# Nanobody variants against a TetR/AcrR family regulator

Target, a TetR/AcrR family transcriptional regulator from Actinomycetes: MGKRRYHHGDLRGALLDAAEELVHEHGDAGWSLREASARVGVSPSAAYHHFSSRDALVRALSVRVLSRLGEQMAAAAQAAGPGADARQGLVAAGRAYVRWTLEDPAVARLAFGSGARDRDAAISPHPHEVLDAELDRLVEIGDLSAEARSGAEFAVWAAVHGLAALLADGLMTLDGPEAADLHTKRLVQAVLTGLAQETAPPPGWPAARSAHTERQSKGQSNATANQPRPTSAKGTGTLNQDTRSGTLTPQKPRPPDQ

Starting nanobody (VHH): AVQLQASGGGFVQPGGSLRLSCAASGHTSIYYAMGWFRQAPGKEREFVSAINWKNGSTYYADSVKGRFTISRDNSKNTVYLQMNSLRAEDTATYYCARWLPAGSLEYFSEEYARVWGQGTQVTVSS

The two are predicted to dock like this:
């Protein structure tokens, strides 16, 4: 009943599926690698061959669920309509994030709280990159200045994450997912409207750093020399140099609805 | 606004090769995927291949796997499609397109493409 069938060459995936189910049922701390192996129907030693520890399995699960979230956010942004401006895309991405959090709060908390800074480079597409792409589009069409663009991804993310956390923790209660969608739209539009009034951030504004950005900075000399950087004024890479957070959690991949 | 300029189409005999190019111009971001669709006369447009710009991950339709290779040149903001072992059924207008980045093939559908280039004709005929 809920036990996954193992197939040859897919034990790693089956262990991840089992771990996700155990997190849903018992929360982040209420399960073990041995329980995951038992759910798959394999010995603990077979499971340890794929994952050296529970923490290794949690890091891999976080990568999988955050990549799923990134895909869902991107699909929602693209489905917001042919020729839709990036504001509609950001609202749709934010709505996907909030709904994803509410569908499995325990899995979301695992990803938000895992703190596995080493995992962010493996997340593809990263949810943060979806926000970056839509904000770059706002700059491209003149709705957001290049100066206000710096750090804007954190402003939008904080608003969306804060709403998701209030709802998931029961500190704010709404009548269904449509009410959450309306609040998401209000928050994202309020942030974007405020950013649109900026022409430069205050001098001395603190730089923010993310695990994703920090790992990319350390690995820049290891990147292929021919990869482009962000394109404000010609690919200067201003946005991805030093500030982004990568701790987000998806639950399961779903095609976005149209 | 981003503009996509596709080129490199032409006539080739079966078994031959062509290389398509798609250059992006205008203010662009690194947070996207680029790739190709094709449309034969009287047929629906179909996905061919895509590449995520930042991490270089590639995706192919089953019908072209092993024969076509997508690549990118970051310094030129250009995506290439190397088409080998061409067949008559590869005859189509090829369109360059851009998406938000994706981790699986299902998200490179036509409905999710946001920017389109002009088509370039590929004709495979003896």

The site comprised helical stretches around target Glu71 to Gln78 and Glu129 to Glu140, together with a loop carrying target Ser124 and Pro125. The nanobody's CDR3 reached all three, while CDR1 lay along the acidic second stretch and CDR2 met target Ser124 and Glu129.

Numbering is sequential along each chain, and residues belong to the nanobody unless marked as the target's. All structures and binding effects reported here came from a structure prediction model, not from experiments.

## CDR3 and the flanking loops

Gly103Thr + Tyr112Phe was predicted to destabilize the complex strongly relative to the starting design. The Gly103 backbone had hydrogen-bonded to target Glu71, and Tyr112 had rested against target Gln78. The mutant could not be placed reliably, so its contacts were unknown. Branched threonine may have distorted a turn suited to glycine, although the loss of the tyrosine hydroxyl could also have contributed.

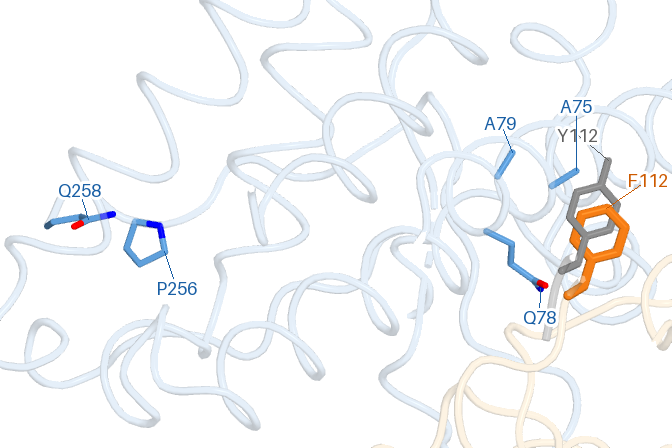
Tyr112Phe near target Ala75, Gln78 and Ala79, with the old side chain in gray, the new one in orange and target residues in blue. In every panel, a dashed line is a polar contact in that particular model; some don't hold up in repeat predictions, and the text doesn't count them.

A large predicted destabilization followed Ser29Asp + Arg114Lys. Ser29 had hydrogen-bonded to target Asp136, while Arg114 had formed a salt bridge with target Glu134 and a hydrogen bond to the backbone of target Ala77. No dependable arrangement emerged. Aspartate plausibly repelled the acidic helix, and lysine, though still positive, lacks arginine's broad array of hydrogen-bond donors.

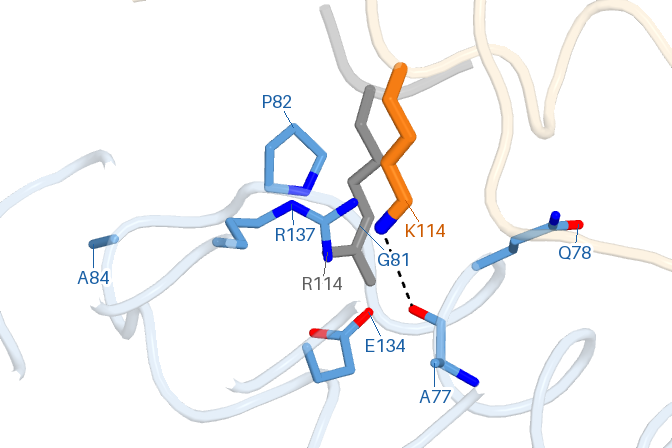
Arg114Lys beside target Ala77, Gln78, Glu134 and Arg137.

Ser29Arg + Lys54Ser was predicted to leave the complex much less stable. Lys54 had paired with target Glu129 and hydrogen-bonded to target His212 and Gln216, partners that serine would struggle to reach. Arginine at position 29 complemented the charge of target Asp136 but may have been too large for the space. With the mutant's position uncertain, neither explanation could be confirmed.

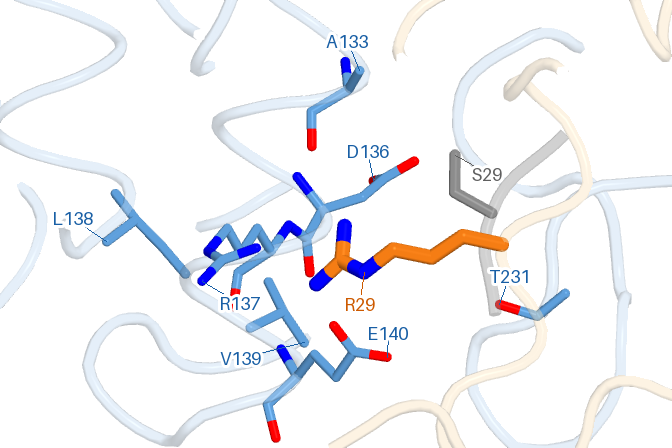
Ser29Arg, overlaid on the earlier pose, near target Asp136, Arg137 and Glu140.

For Asn55Lys + Leu100Gln, the prediction was a severe destabilization. Asn55 had hydrogen-bonded to target Ser124, and Leu100 had lain against target Ala74 and Gln78. The new contacts were unresolved, but polar glutamine may have suited that patch poorly, and long, charged lysine is an imperfect substitute for a short amide. The starting design remained the running best.

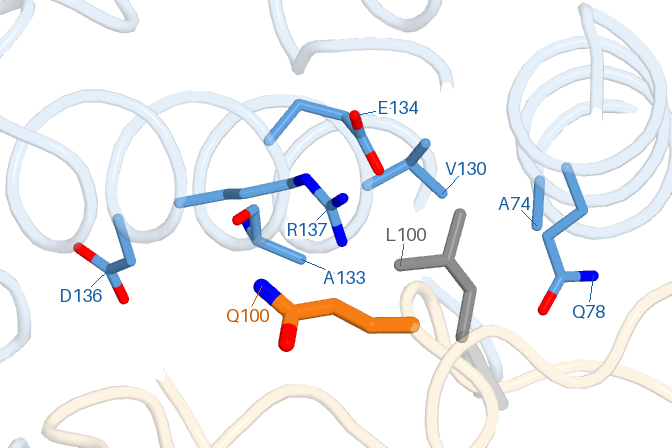
Leu100Gln, superimposed on the earlier pose, among target Ala74, Gln78, Ala133 and Glu134.

## The target's Glu71 to Gln78 helix

Tyr107Arg + Tyr112Asn was predicted to stabilize the complex and became the running best. Tyr107 had leaned on target Glu71, Ala75 and Pro256 and bonded to the backbone of target Arg254. Arg107 gave up the contacts with the target's tail, kept those on the helix and added a salt bridge to target Glu71. The smaller Asn112 still touched target Gln78.

The nanobody also shifted. Tyr32 gained a hydrogen bond to the backbone of target Ala133, and Arg98 a salt bridge to target Glu140, while Lys54 lost its salt bridge and Leu100 its backbone bond to target Gln78. Better charge pairing was a plausible cause, but neither swap was tested alone.

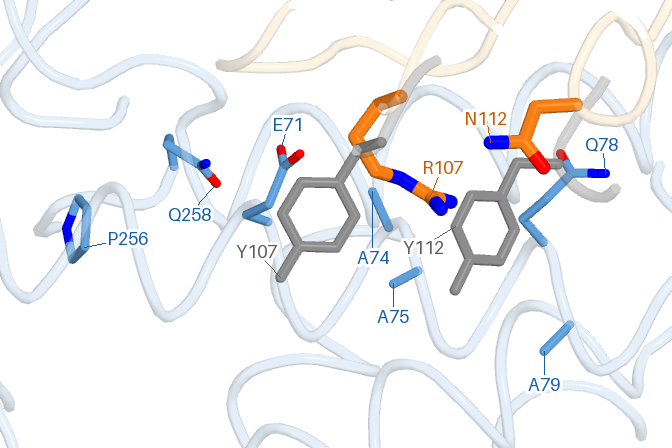
Tyr107Arg + Tyr112Asn along target Glu71, Ala74, Ala75 and Gln78.

On this new background, Tyr59Ala + Leu100Arg was predicted to destabilize the complex sharply. Tyr59 in CDR2 had only grazed target Ser124, whereas Leu100 had made nonpolar contact with target Ala74. The mutant had no trustworthy placement. As with glutamine earlier, a polar side chain at position 100 may have been costly to bury, though removing the ring at 59 could also have mattered.

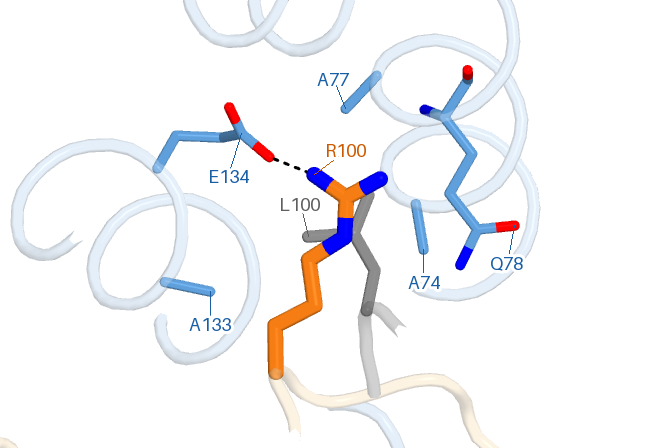
Leu100Arg near target Ala74, Ala77, Gln78 and Glu134.

Asn55Gly + Arg107Tyr greatly destabilized the modelled complex. The swaps removed the side chains that had bonded to target Ser124 and paired with target Glu71, and no clear binding mode remained. Tyrosine had been accommodated at 107 in the starting design, so the size of the loss may have reflected the glycine in CDR2 or the combination with Asn112.

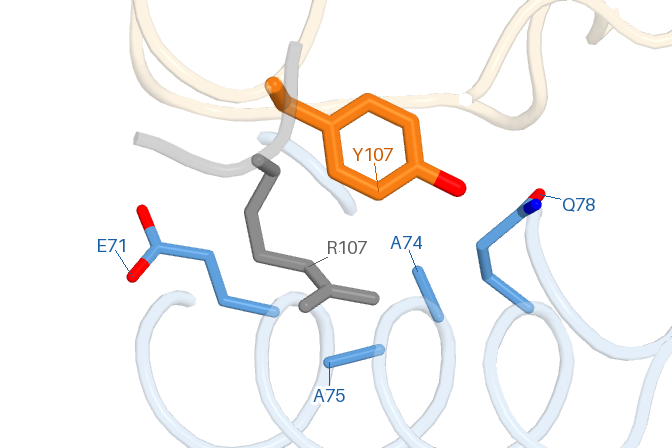
Arg107Tyr facing target Glu71, Ala74, Ala75 and Gln78.

With Leu100Ala + Gly103Ser, predicted stability fell far below that of the running best. Leu100 had covered target Ala74, and the Gly103 backbone had bonded to target Glu71. What replaced these contacts could not be determined. Alanine may have left a gap, suggesting that position 100 needed bulk as well as hydrophobicity, while serine, like threonine, may have strained the turn at 103.

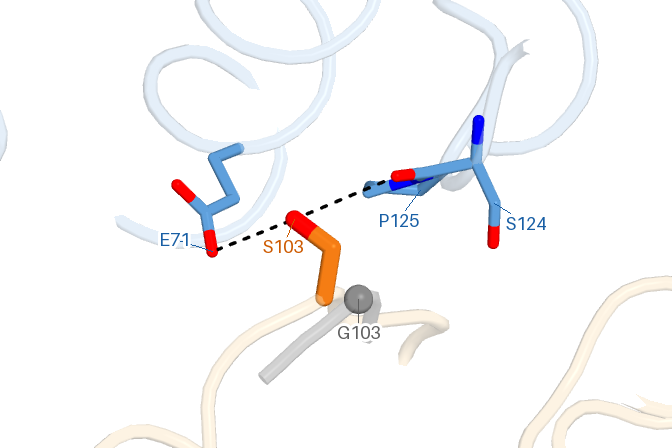
Gly103Ser beside target Glu71, Ser124 and Pro125.

## The target's Ser124 loop and adjoining acidic helix

Tyr31Trp + Ala102Gln was predicted to be heavily destabilizing. Tyr31 in CDR1 had lain across target Glu129, Asp132 and Ala133, and Ala102 in CDR3 had brushed target Glu71, Ser124 and Pro125. Both swaps added bulk, so crowding was a reasonable inference, although the mutant's geometry was too uncertain to show it.

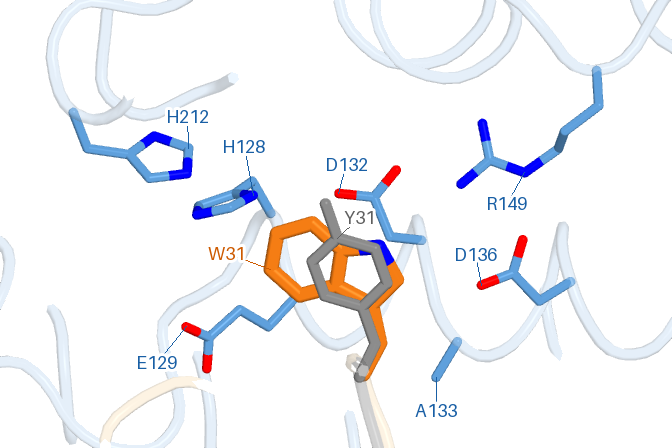
Tyr31Trp, laid onto the earlier pose, against target Glu129, Asp132 and Ala133.

Tyr59Phe + Ala102Gly stabilized the complex in the prediction, and both swaps were carried forward. Phe59 lost tyrosine's faint contact with target Ser124, while Gly102 replaced alanine's light touches with a backbone hydrogen bond to that serine. The pose moved, breaking the hydrogen bonds from Tyr32, Asn55 and Gly103 to target Ala133, Ser124 and Glu71, respectively. Given those losses, the contacts did not readily explain the gain.

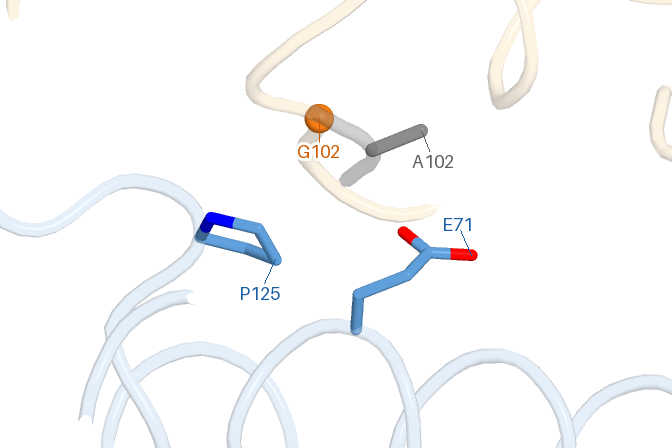
Ala102Gly near target Glu71 and Pro125.

Ser29Asn + Ile30Leu, both in CDR1, was predicted to destabilize the complex, though less drastically than the earlier losses. Asn29 still touched target Asp136 but lacked serine's hydrogen bond, and Leu30 did not keep isoleucine's contact with target Thr224. As the nanobody moved, Tyr32 gained bonds to the backbone of target Ala133 and Arg137, and Arg114 lost one to target Gln78. The result was consistent with a preference for a small hydroxyl at 29, without isolating it.

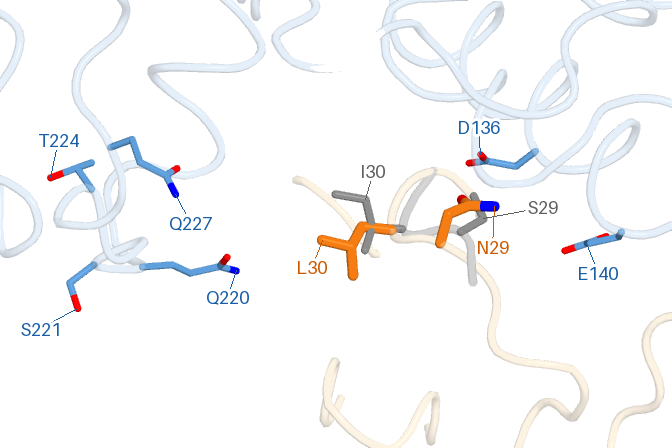
Ser29Asn + Ile30Leu near target Asp136, Glu140 and Thr224.

Trp53Leu + Gly102Ala brought a predicted stabilization and became the running best. Neither tryptophan nor leucine at CDR2 position 53 contacted the target consistently, and the restored Ala102 traded glycine's hydrogen bond for its former glancing contacts. In the shifted pose, Ala1 bonded backbone to backbone with target Glu140 and Tyr32 engaged target Ala133, while Arg114 lost its bond to target Gln78. Because alanine merely restored an earlier state, Leu53 may have helped indirectly, perhaps together with Phe59.

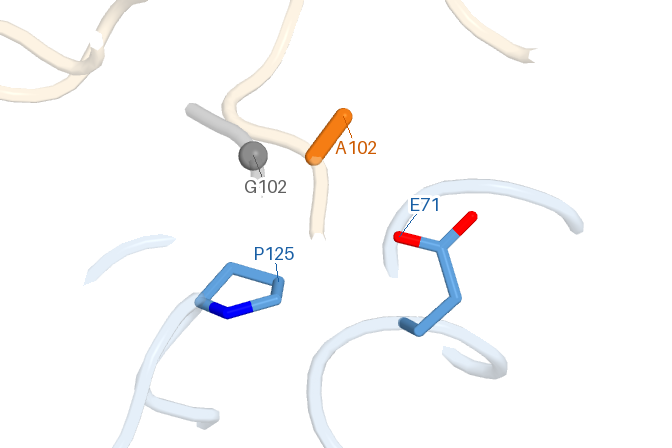
Gly102Ala beside target Glu71 and Pro125.

## The CDR1 edge and the middle of CDR3

His27Ala + Arg107Lys was predicted to destabilize the complex by a wide margin. His27 had rested on target Glu140. Arg107 had paired with target Glu71, lain along target Ala74 and Ala75 and hydrogen-bonded to target Gln78. The mutant found no convincing position. Lysine may have been unable to serve all those partners, and alanine probably sacrificed the packing of the histidine ring.

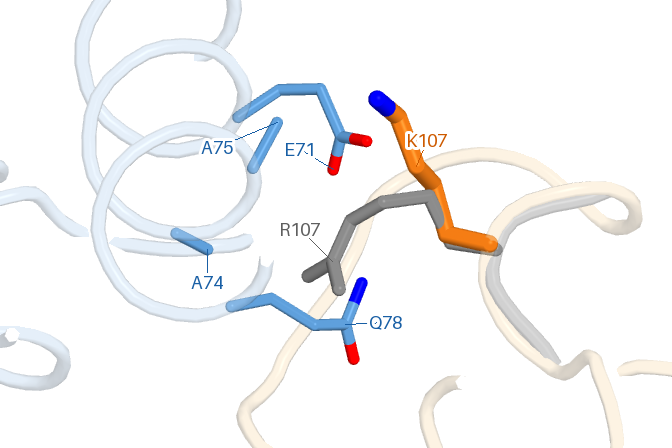
Arg107Lys, overlaid on the earlier pose, along target Glu71, Ala74, Ala75 and Gln78.

Pro101Leu + Ala102His produced a large computed destabilization. Pro101 had sat against target Pro125, with Ala102 skimming the same loop. Although the new contacts could not be assigned, losing proline's rigidity or introducing a bulky ring beside it could have disturbed the shape of CDR3.

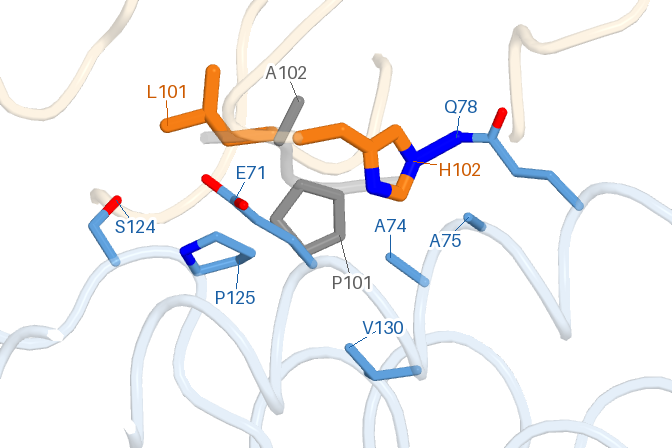
Pro101Leu + Ala102His near target Glu71, Ser124, Pro125 and Val130.

## The interface as a whole

The best design overall carried Trp53Leu + Tyr59Phe + Tyr107Arg + Tyr112Asn. It was predicted to form a far more stable complex than the starting design, with a confidently modelled interface.

Final nanobody: AVQLQASGGGFVQPGGSLRLSCAASGHTSIYYAMGWFRQAPGKEREFVSAINLKNGSTFYADSVKGRFTISRDNSKNTVYLQMNSLRAEDTATYYCARWLPAGSLERFSEENARVWGQGTQVTVSS

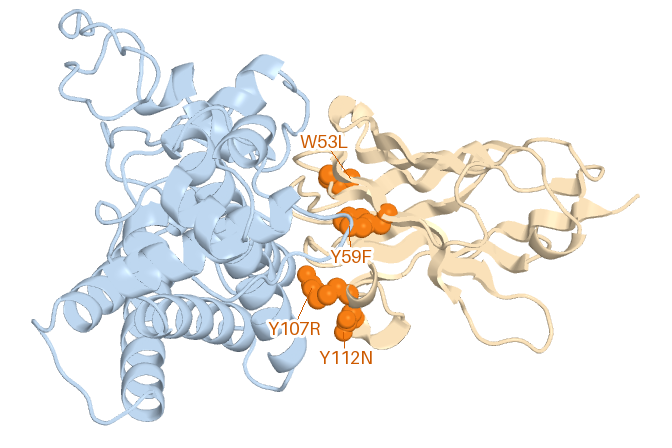
The final complex, with the target in pale blue, the nanobody in pale orange and side chains that differ from the start as orange spheres.

Because swaps came in pairs, preferences at single positions remained inferences. The predictions favored arginines at 107 and 98 opposite target Glu71 and Glu140, a hydrophobic leucine at 100 against target Ala74, Ala77 and Gln78, and a compact asparagine at 112. Near the target loop they favored Pro101, alanine or glycine at 102, Gly103 and a hydrogen-bonding Asn55. Along the acidic helix, Ser29 supplied a small hydroxyl, and His27, Tyr31 and Tyr32 supplied rings for packing. Leu53 and Phe59 accompanied gains without steady contacts of their own.

The predictions argued against polar or small residues at 100, added bulk at 31 or 101 to 103, larger or charged residues at 29, and treating lysine as interchangeable with arginine.